How does a small helical protein grip a strand-rich surface where greasy side chains lie among long, positively charged arginines? It has to cover the nonpolar groups without stranding the charges. The target posing this problem is a secretion system C-terminal sorting domain-containing protein from a Cytophagales bacterium, possibly just one domain of it.

Target sequence: MAPQLSVYPNPNTGSFTVALEGLNATEPVSITLLNAVGQEQYRYEGTHSAHHAVEGLQLKAGIYLLRVQQGETLQHVRVVIR

Starting binder, a minibinder of 82 residues: SREEKLAELKEKILNLIVMLHLYPDSPEEFVEQVAEEFEAGGGSGEELEEQKEIAAKYYDEAQKAIKKTIREIVELAKEIAQ

This is the structural model for those sequences.
């Protein structure tokens, strides 16, 4: 199965879950949230389960980009924060 | 160090790839994509129109950020190649 990346809820208020289907759960993952102009707002690096909770980010309402990298696998999704 | 600069270069390249994918060739297309995603998440009405305005504003800023990232990649690559 090809890796699947999603975020819920989306839109959200700064709390959301990153769903990472099909990635190797035992290998390191880098999860980075960028604002619309590519500036890093949140970063997690470590071992990941299929669901990664992000809670209480105090970010401006807007459009954000979530980047997930594991080895040579790169995935991204738009995240709307209101 | 050279290893640190290479890691920084990788990060900038990953960010550029993501931004180029996130932002289509026209601001109108970007606004439509954001609107469709927002509606799929249950958004409508005045909130939807606000998201469209936010998307249009961010498109211009994102294009400037893409150019800046390209310049930074070029400068860093020159430093590494010396």
């Amino acid at each position: 199965m090809a890796p699947q990346l999603s975020v819920y809820p989306n839109p959200n208020t700064g709390s959301f879950t990153v769903a990472l289907e099909g990635l190797n759960a035992t290998e390191p993952v880098s999860i980075t949230l960028l604002n619309a102009v590519g500036q890093e707002q949140y970063r997690y690096e470590g071992t990941h389960s299929a669901h990664h909770a992000v809670e209480g980010l105090q970010l401006k309402a807007g459009i954000y980009l979530l980047r997930v990298q594991q080895g040579e696998t790169l995935q991204h999704v738009r995240v709307v924060i209101r | 160090s050279r290893e640190e600069k290479l890691a920084e270069l990788k990060e900038k390249i990953l960010n550029l790839i993501v931004m180029l994918h996130l932002y289509p060739d026209s601001p109108e297309e970007f606004v439509e994509q954001v609107a469709e995603e927002f509606e799929a998440g249950g958004g409508s009405g005045e909130e939807l129109e606000e998201q469209k305005e936010i998307a249009a504003k961010y498109y211009d800023e994102a294009q400037k950020a893409i150019k800046k990232t390209i310049r930074e990649i070029v400068e860093l690559a020159k430093e590494i190649a010396q």

Every structure and binding outcome here is a computer prediction, with nothing measured. Each trial makes substitutions in the best binder so far, called the parent sequence, and is compared with it.

What happens with L14H, where the binder's Leu14, on helix 1, rests against target Arg67, Gln69 and Leu74?

Prediction: The calculation strongly disfavors it, and no reliable pose emerges. A polar ring probably suits this spot poorly, since Leu74 and the arginine's hydrocarbon stem offer nonpolar surface.

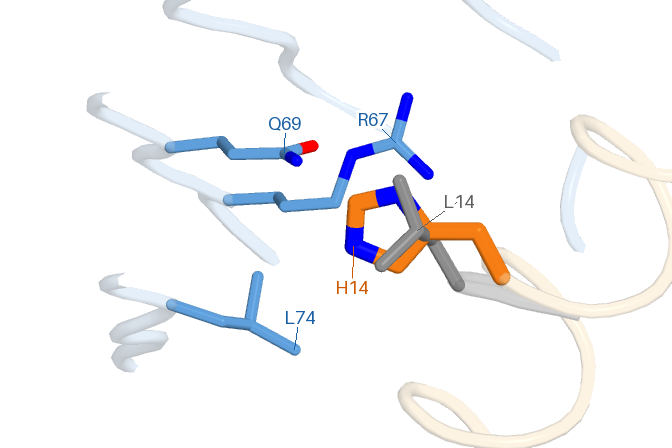
L14H beside target Arg67, Gln69 and Leu74, with the old side chain gray, the new one orange and target residues blue. In every panel, a dashed line is a polar contact in that particular model; a bond that most other predictions lack is treated as absent in the text.

How do H21I and F38L fare together? His21 on helix 1 lies against target His76, and Phe38 on helix 2 against target Pro11 and Val80.

Prediction: The variant is a much poorer predicted binder and cannot be placed with confidence. Both substitutions remove a flat ring, but either could be responsible.

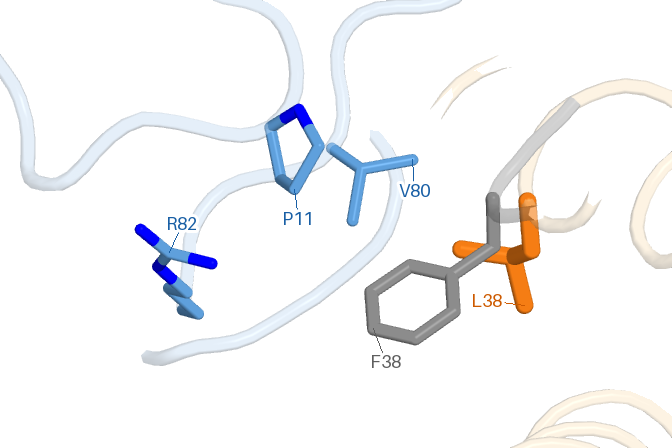
F38L with target Pro11, Val80 and Arg82.

What about V18M, at a helix 1 valine nestled among target Leu65, Arg67 and His76?

Prediction: It is heavily disfavored by the calculation, with no dependable pose. Methionine is also nonpolar, so its extra length in a tight space is the likely difficulty.

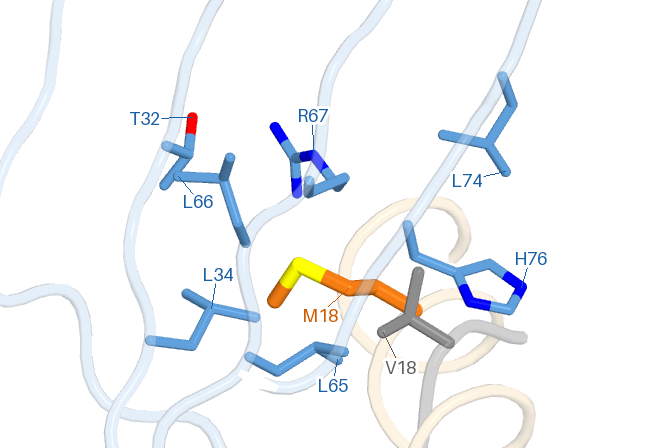
V18M overlaid on the parent's pose, near target Leu65, Arg67 and His76.

What does E37Q do, given that Glu37 on helix 2 lies along target Arg78 and forms a salt bridge with it?

Prediction: Computed binding falls sharply, and the pose becomes uncertain. Glutamine keeps the shape but loses the charge, which suggests that the ion pair matters.

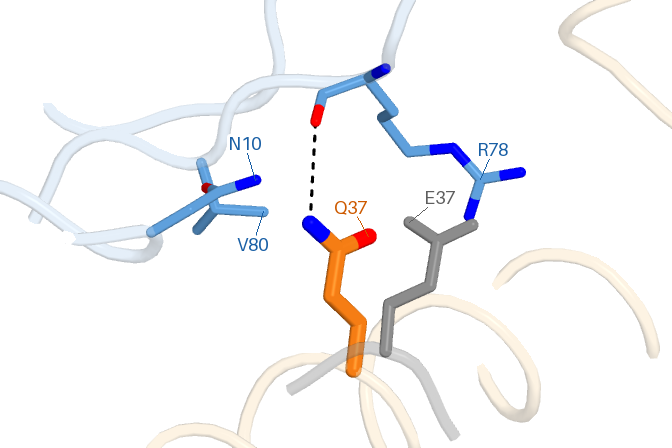
E37Q with target Asn10, Arg78 and Val80.

How does E11L combine with A62M? Glu11 on helix 1 makes salt bridges to target Arg43 and Arg67, while Ala62 on helix 3 grazes target Ala36 and Val37.

Prediction: A far poorer predicted binder results, without a trustworthy pose. Losing the salt bridges is a plausible cause, though crowding by methionine could contribute.

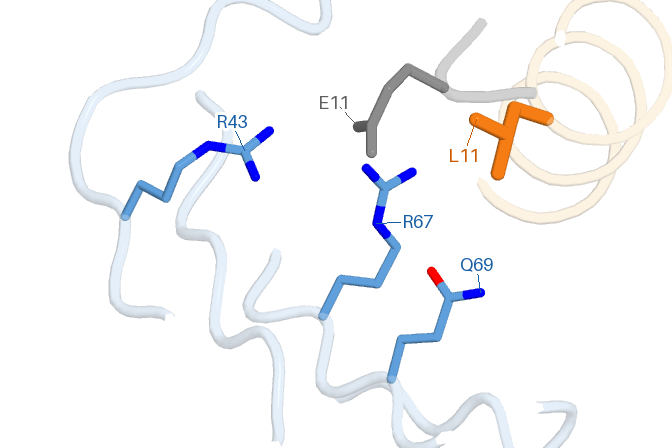
E11L with target Arg43, Arg67 and Gln69.

What follows from Q51A and A55L on helix 3, where Gln51 brushes target Val80 and Ala55 brushes target Ile63?

Prediction: The pair is disfavored by the calculation, and its placement is unresolved. Leucine may be too bulky, but the faint original contacts explain little.

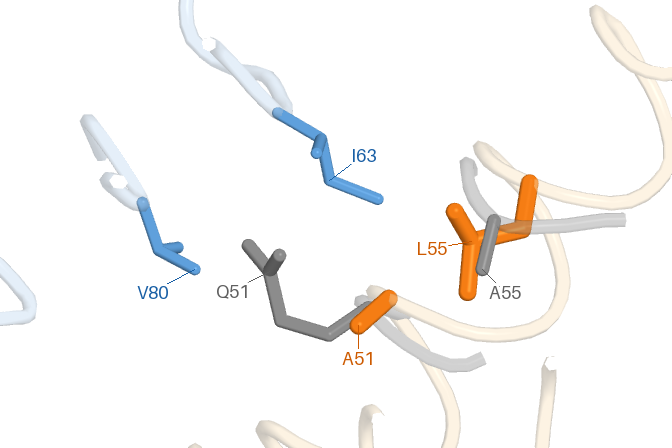
Q51A and A55L overlaid on the parent's pose, with target Ile63 and Val80.

What is the effect of Y23L, in the loop after helix 1, where Tyr23 hydrogen-bonds to the backbone of target Ala36?

Prediction: This is a much poorer predicted binder, lacking a credible pose. Leucine has neither tyrosine's reach nor its hydroxyl, so an anchor to the target loop is probably lost.

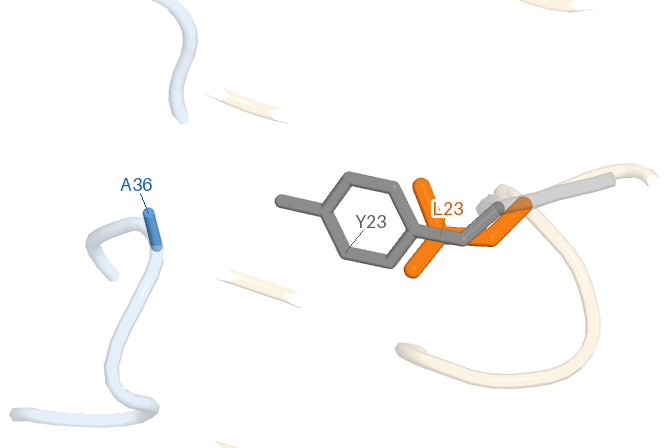
Y23L with target Ala36.

How does V34Q fare, at a helix 2 valine that leans on target Ile63?

Prediction: The calculation disfavors it by a wide margin and settles on no firm pose. A polar amide is presumably a poor partner for isoleucine's hydrocarbon.

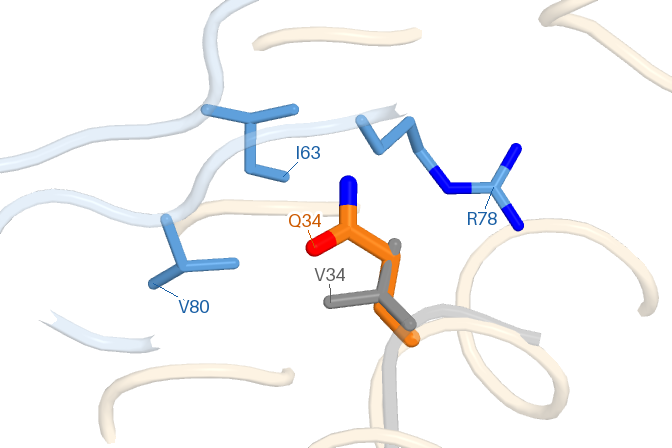
V34Q overlaid on the parent's pose, with target Ile63, Arg78 and Val80.

What about L22K? Leu22 on helix 1 contacts target Leu65 and Arg78, and also makes a backbone hydrogen bond with that arginine.

Prediction: Modelled binding is far weaker, and no pose is convincing. Lysine brings a positive charge close to Arg78, so repulsion is a reasonable inference.

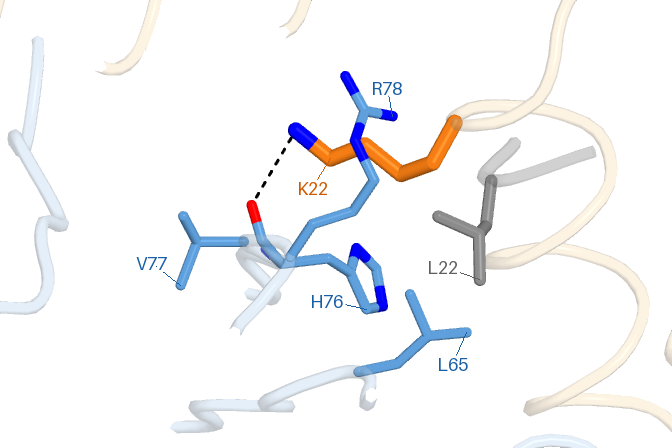
L22K with target Leu65, His76, Val77 and Arg78.

What do E61I and T69K do on helix 3, where Glu61 skims target Val37 and Thr69 has no lasting target contact?

Prediction: Together they make a better predicted binder, which becomes the parent sequence. Ile61 only skims Val37, and Lys69 just reaches target Gly38, but the binder's unchanged Met19 now sits against both target residues. The pair may help the binder settle onto this loop, though neither substitution can be credited alone.

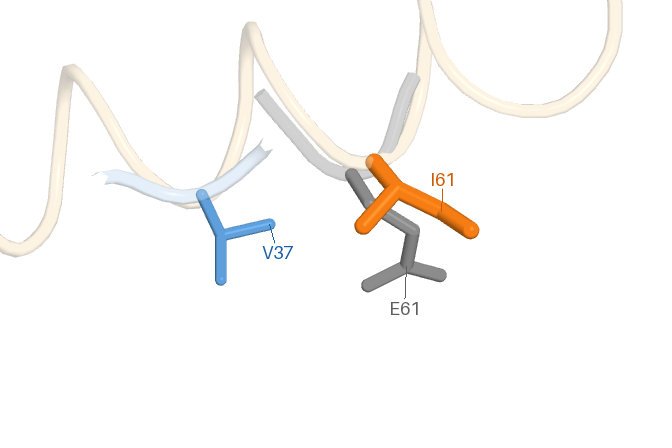
E61I with target Val37.

How does E37R fare with I61T? Glu37 lies against target Arg78 in a salt bridge, and Ile61 lightly meets target Val37.

Prediction: The combination is strongly disfavored by the calculation and yields no secure pose. Arginine facing arginine probably repels, in keeping with E37Q, but the threonine's share is unknown.

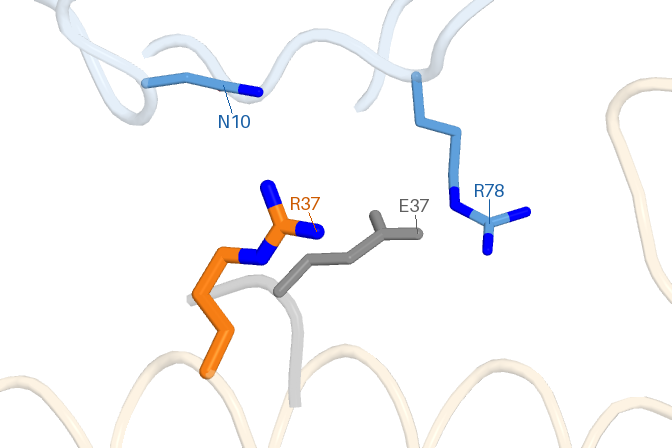
E37R overlaid on the parent's pose, with target Asn10 and Arg78.

What comes of A55R, at the helix 3 alanine that just reaches target Ile63?

Prediction: It is a poorer predicted binder. Arg55 does lie against Ile63, so added contact is not enough. Its charge may be unwelcome, or bulk may be the problem, which would also fit the earlier variant containing A55L.

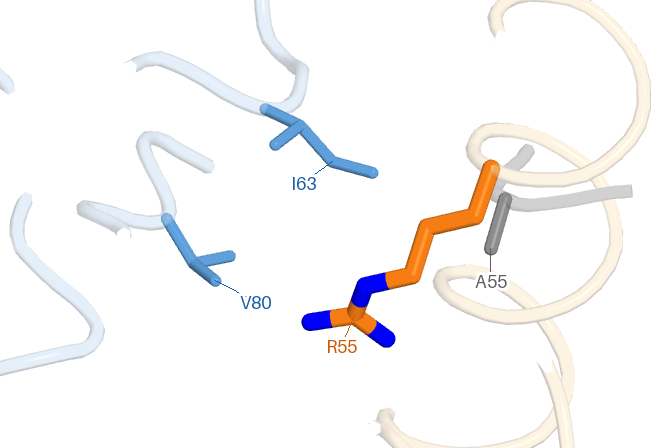
A55R with target Ile63 and Val80.

What happens with A65L, where Ala65 on helix 3 sits against target Val37?

Prediction: Computed binding drops steeply, leaving the pose in doubt. A methyl group seems to fill the available room, and leucine may push the helix off the target loop.

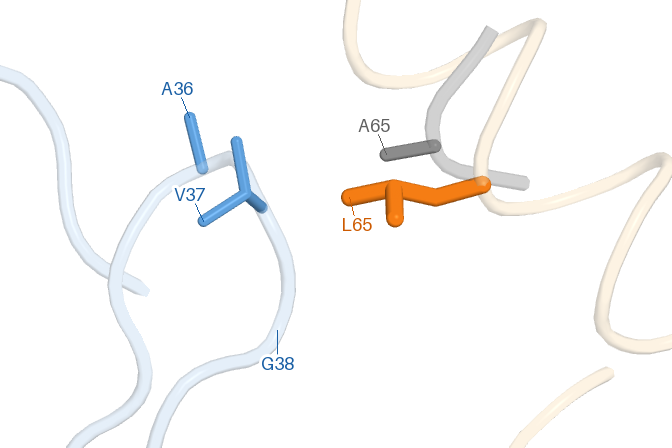
A65L with target Ala36, Val37 and Gly38.

What does L22E do? In the current parent sequence, Leu22 touches target Leu65, His76 and Arg78, and has its backbone hydrogen bond with Arg78.

Prediction: The calculation favors it, and it is carried forward. Glu22 keeps those contacts, reaches target Val77, hydrogen-bonds to His76 and forms a salt bridge with Arg78. Set beside L22K, this points to charge as the deciding property: both side chains have a hydrocarbon stem, but only glutamate complements the arginine.

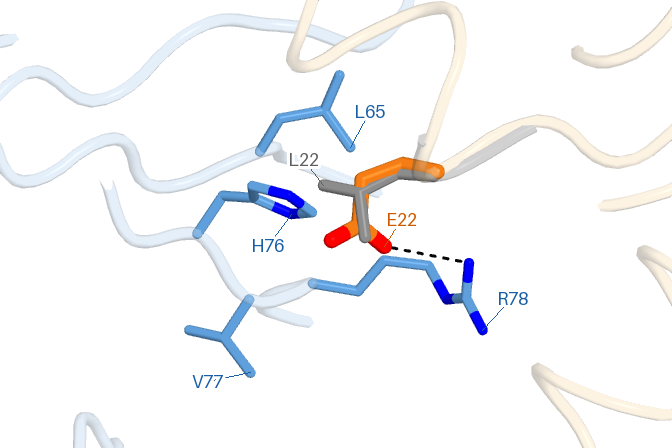
L22E with target Leu65, His76, Val77 and Arg78.

How do K10L and H21N fare on helix 1? Lys10 grazes target Gln69, while His21 both rests on target His76 and hydrogen-bonds to it.

Prediction: They give a poorer predicted binder. Leu10 makes no persistent contact, and Asn21 still touches His76 but without the hydrogen bond. That loss may explain the result, although His21 is never changed alone.

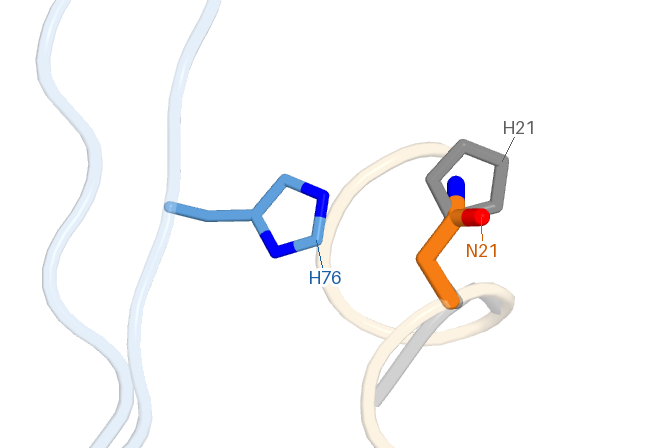
H21N with target His76.

What about N15Q with E37A? Asn15 on helix 1 meets target Leu34 and hydrogen-bonds to target Arg67, and Glu37 pairs with target Arg78.

Prediction: The calculation weighs heavily against this variant, whose placement is unreliable. Removing the charge at 37 could suffice, judging by E37Q, so the effect of lengthening Asn15 stays open.

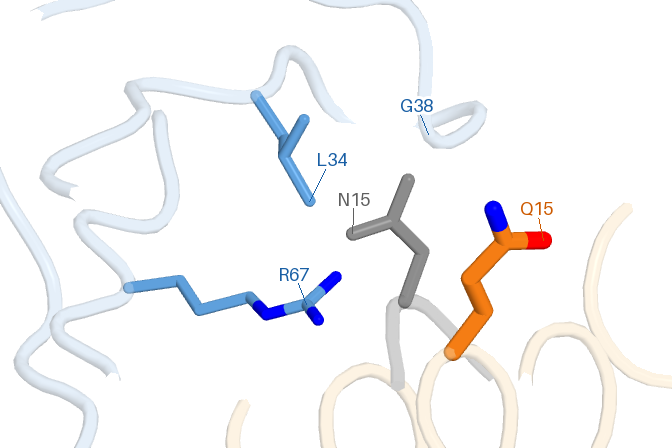
N15Q with target Leu34, Gly38 and Arg67.

What is the effect of Q63K, at a helix 3 glutamine with no sustained target contact?

Prediction: Computed binding is essentially unchanged, and the parent sequence stays. Lys63 also remains clear of the target, which probably explains why its charge is tolerated.

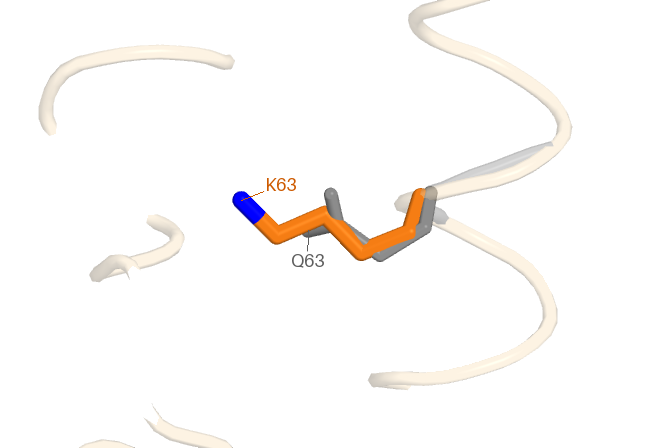
Q63K, with no target residue near enough to draw.

How do V34Y and F38Y behave together on helix 2? Val34 now only brushes target Ile63 and Arg78, and Phe38 rests on target Pro11.

Prediction: The pair is neither favored nor disfavored, and is not kept. Tyr34 lies against target Ile63 and Val80, while Tyr38 loses regular contact, so a gain may offset a loss. Compared with V34Q, this suggests that position 34 needs nonpolar surface more than small size.

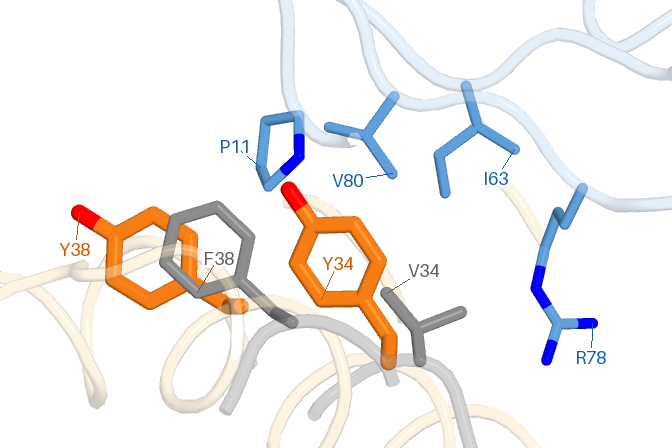
V34Y and F38Y with target Pro11, Ile63, Arg78 and Val80.

What does Y58T do, where Tyr58 on helix 3 lies against target Ala36 and Gly62?

Prediction: It makes a far better predicted binder and becomes the parent sequence. Thr58 contacts target Ile63 instead, and the binder's Tyr23 gains contact with target Leu65. Removing the large ring may let the binder seat more snugly, with threonine's methyl group suiting the isoleucine.

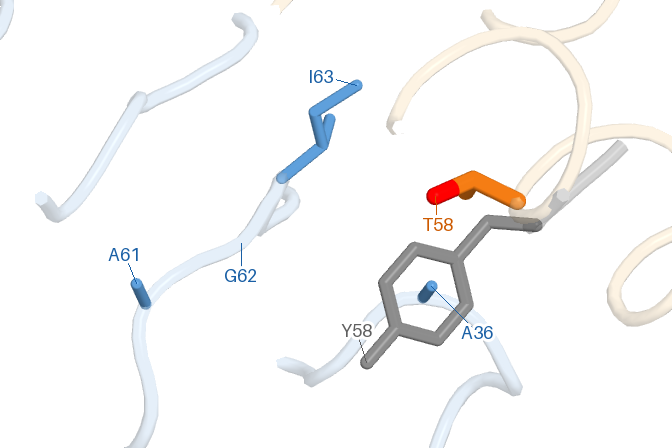
Y58T with target Ala36, Ala61, Gly62 and Ile63.

The best design overall carries L22E, Y58T, E61I and T69K. It is a far better predicted binder than the starting design, and its interface is modelled with confidence.

Final sequence: SREEKLAELKEKILNLIVMLHEYPDSPEEFVEQVAEEFEAGGGSGEELEEQKEIAAKTYDIAQKAIKKKIREIVELAKEIAQ

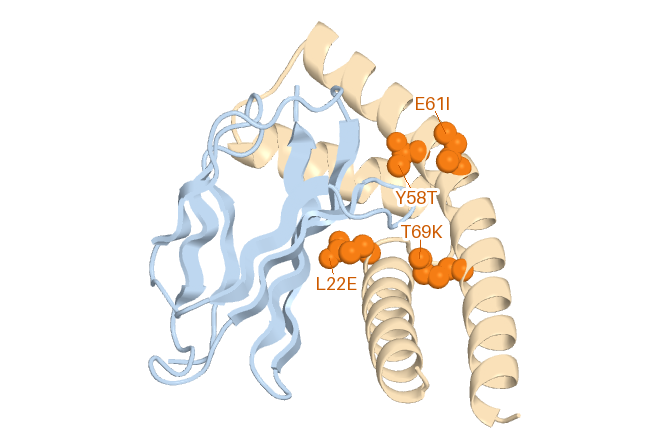
The whole final complex, with the target pale blue, the binder pale orange and side chains that differ from the start as orange spheres.

So what does this target want from a binder? The predictions favor acidic side chains facing its arginines, most clearly Glu22 and Glu37 at target Arg78. Binder Glu11 pairs with target Arg43 and Arg67, although it is not tested alone, and the untested Glu47 pairs with target Arg82.

Between the charges, the predictions favor nonpolar side chains of fitting size: binder Leu14 and Val18 over the patch around target Leu65, Arg67 and Leu74, valine or perhaps an aromatic ring at 34 against target Ile63, and a small Ala65 against target Val37. Threonine is much preferred to tyrosine at binder position 58, and Ile61 and Lys69 are supported as a pair. Binder Tyr23 supplies a hydrogen bond to the target backbone, and on less direct evidence so do Asn15 and His21 to target Arg67 and His76.

The calculations argue against positive charge near target Arg78, removing the acid at binder position 37, histidine at 14, glutamine at 34, leucine at 23, and extra bulk at 18, 55 or 65.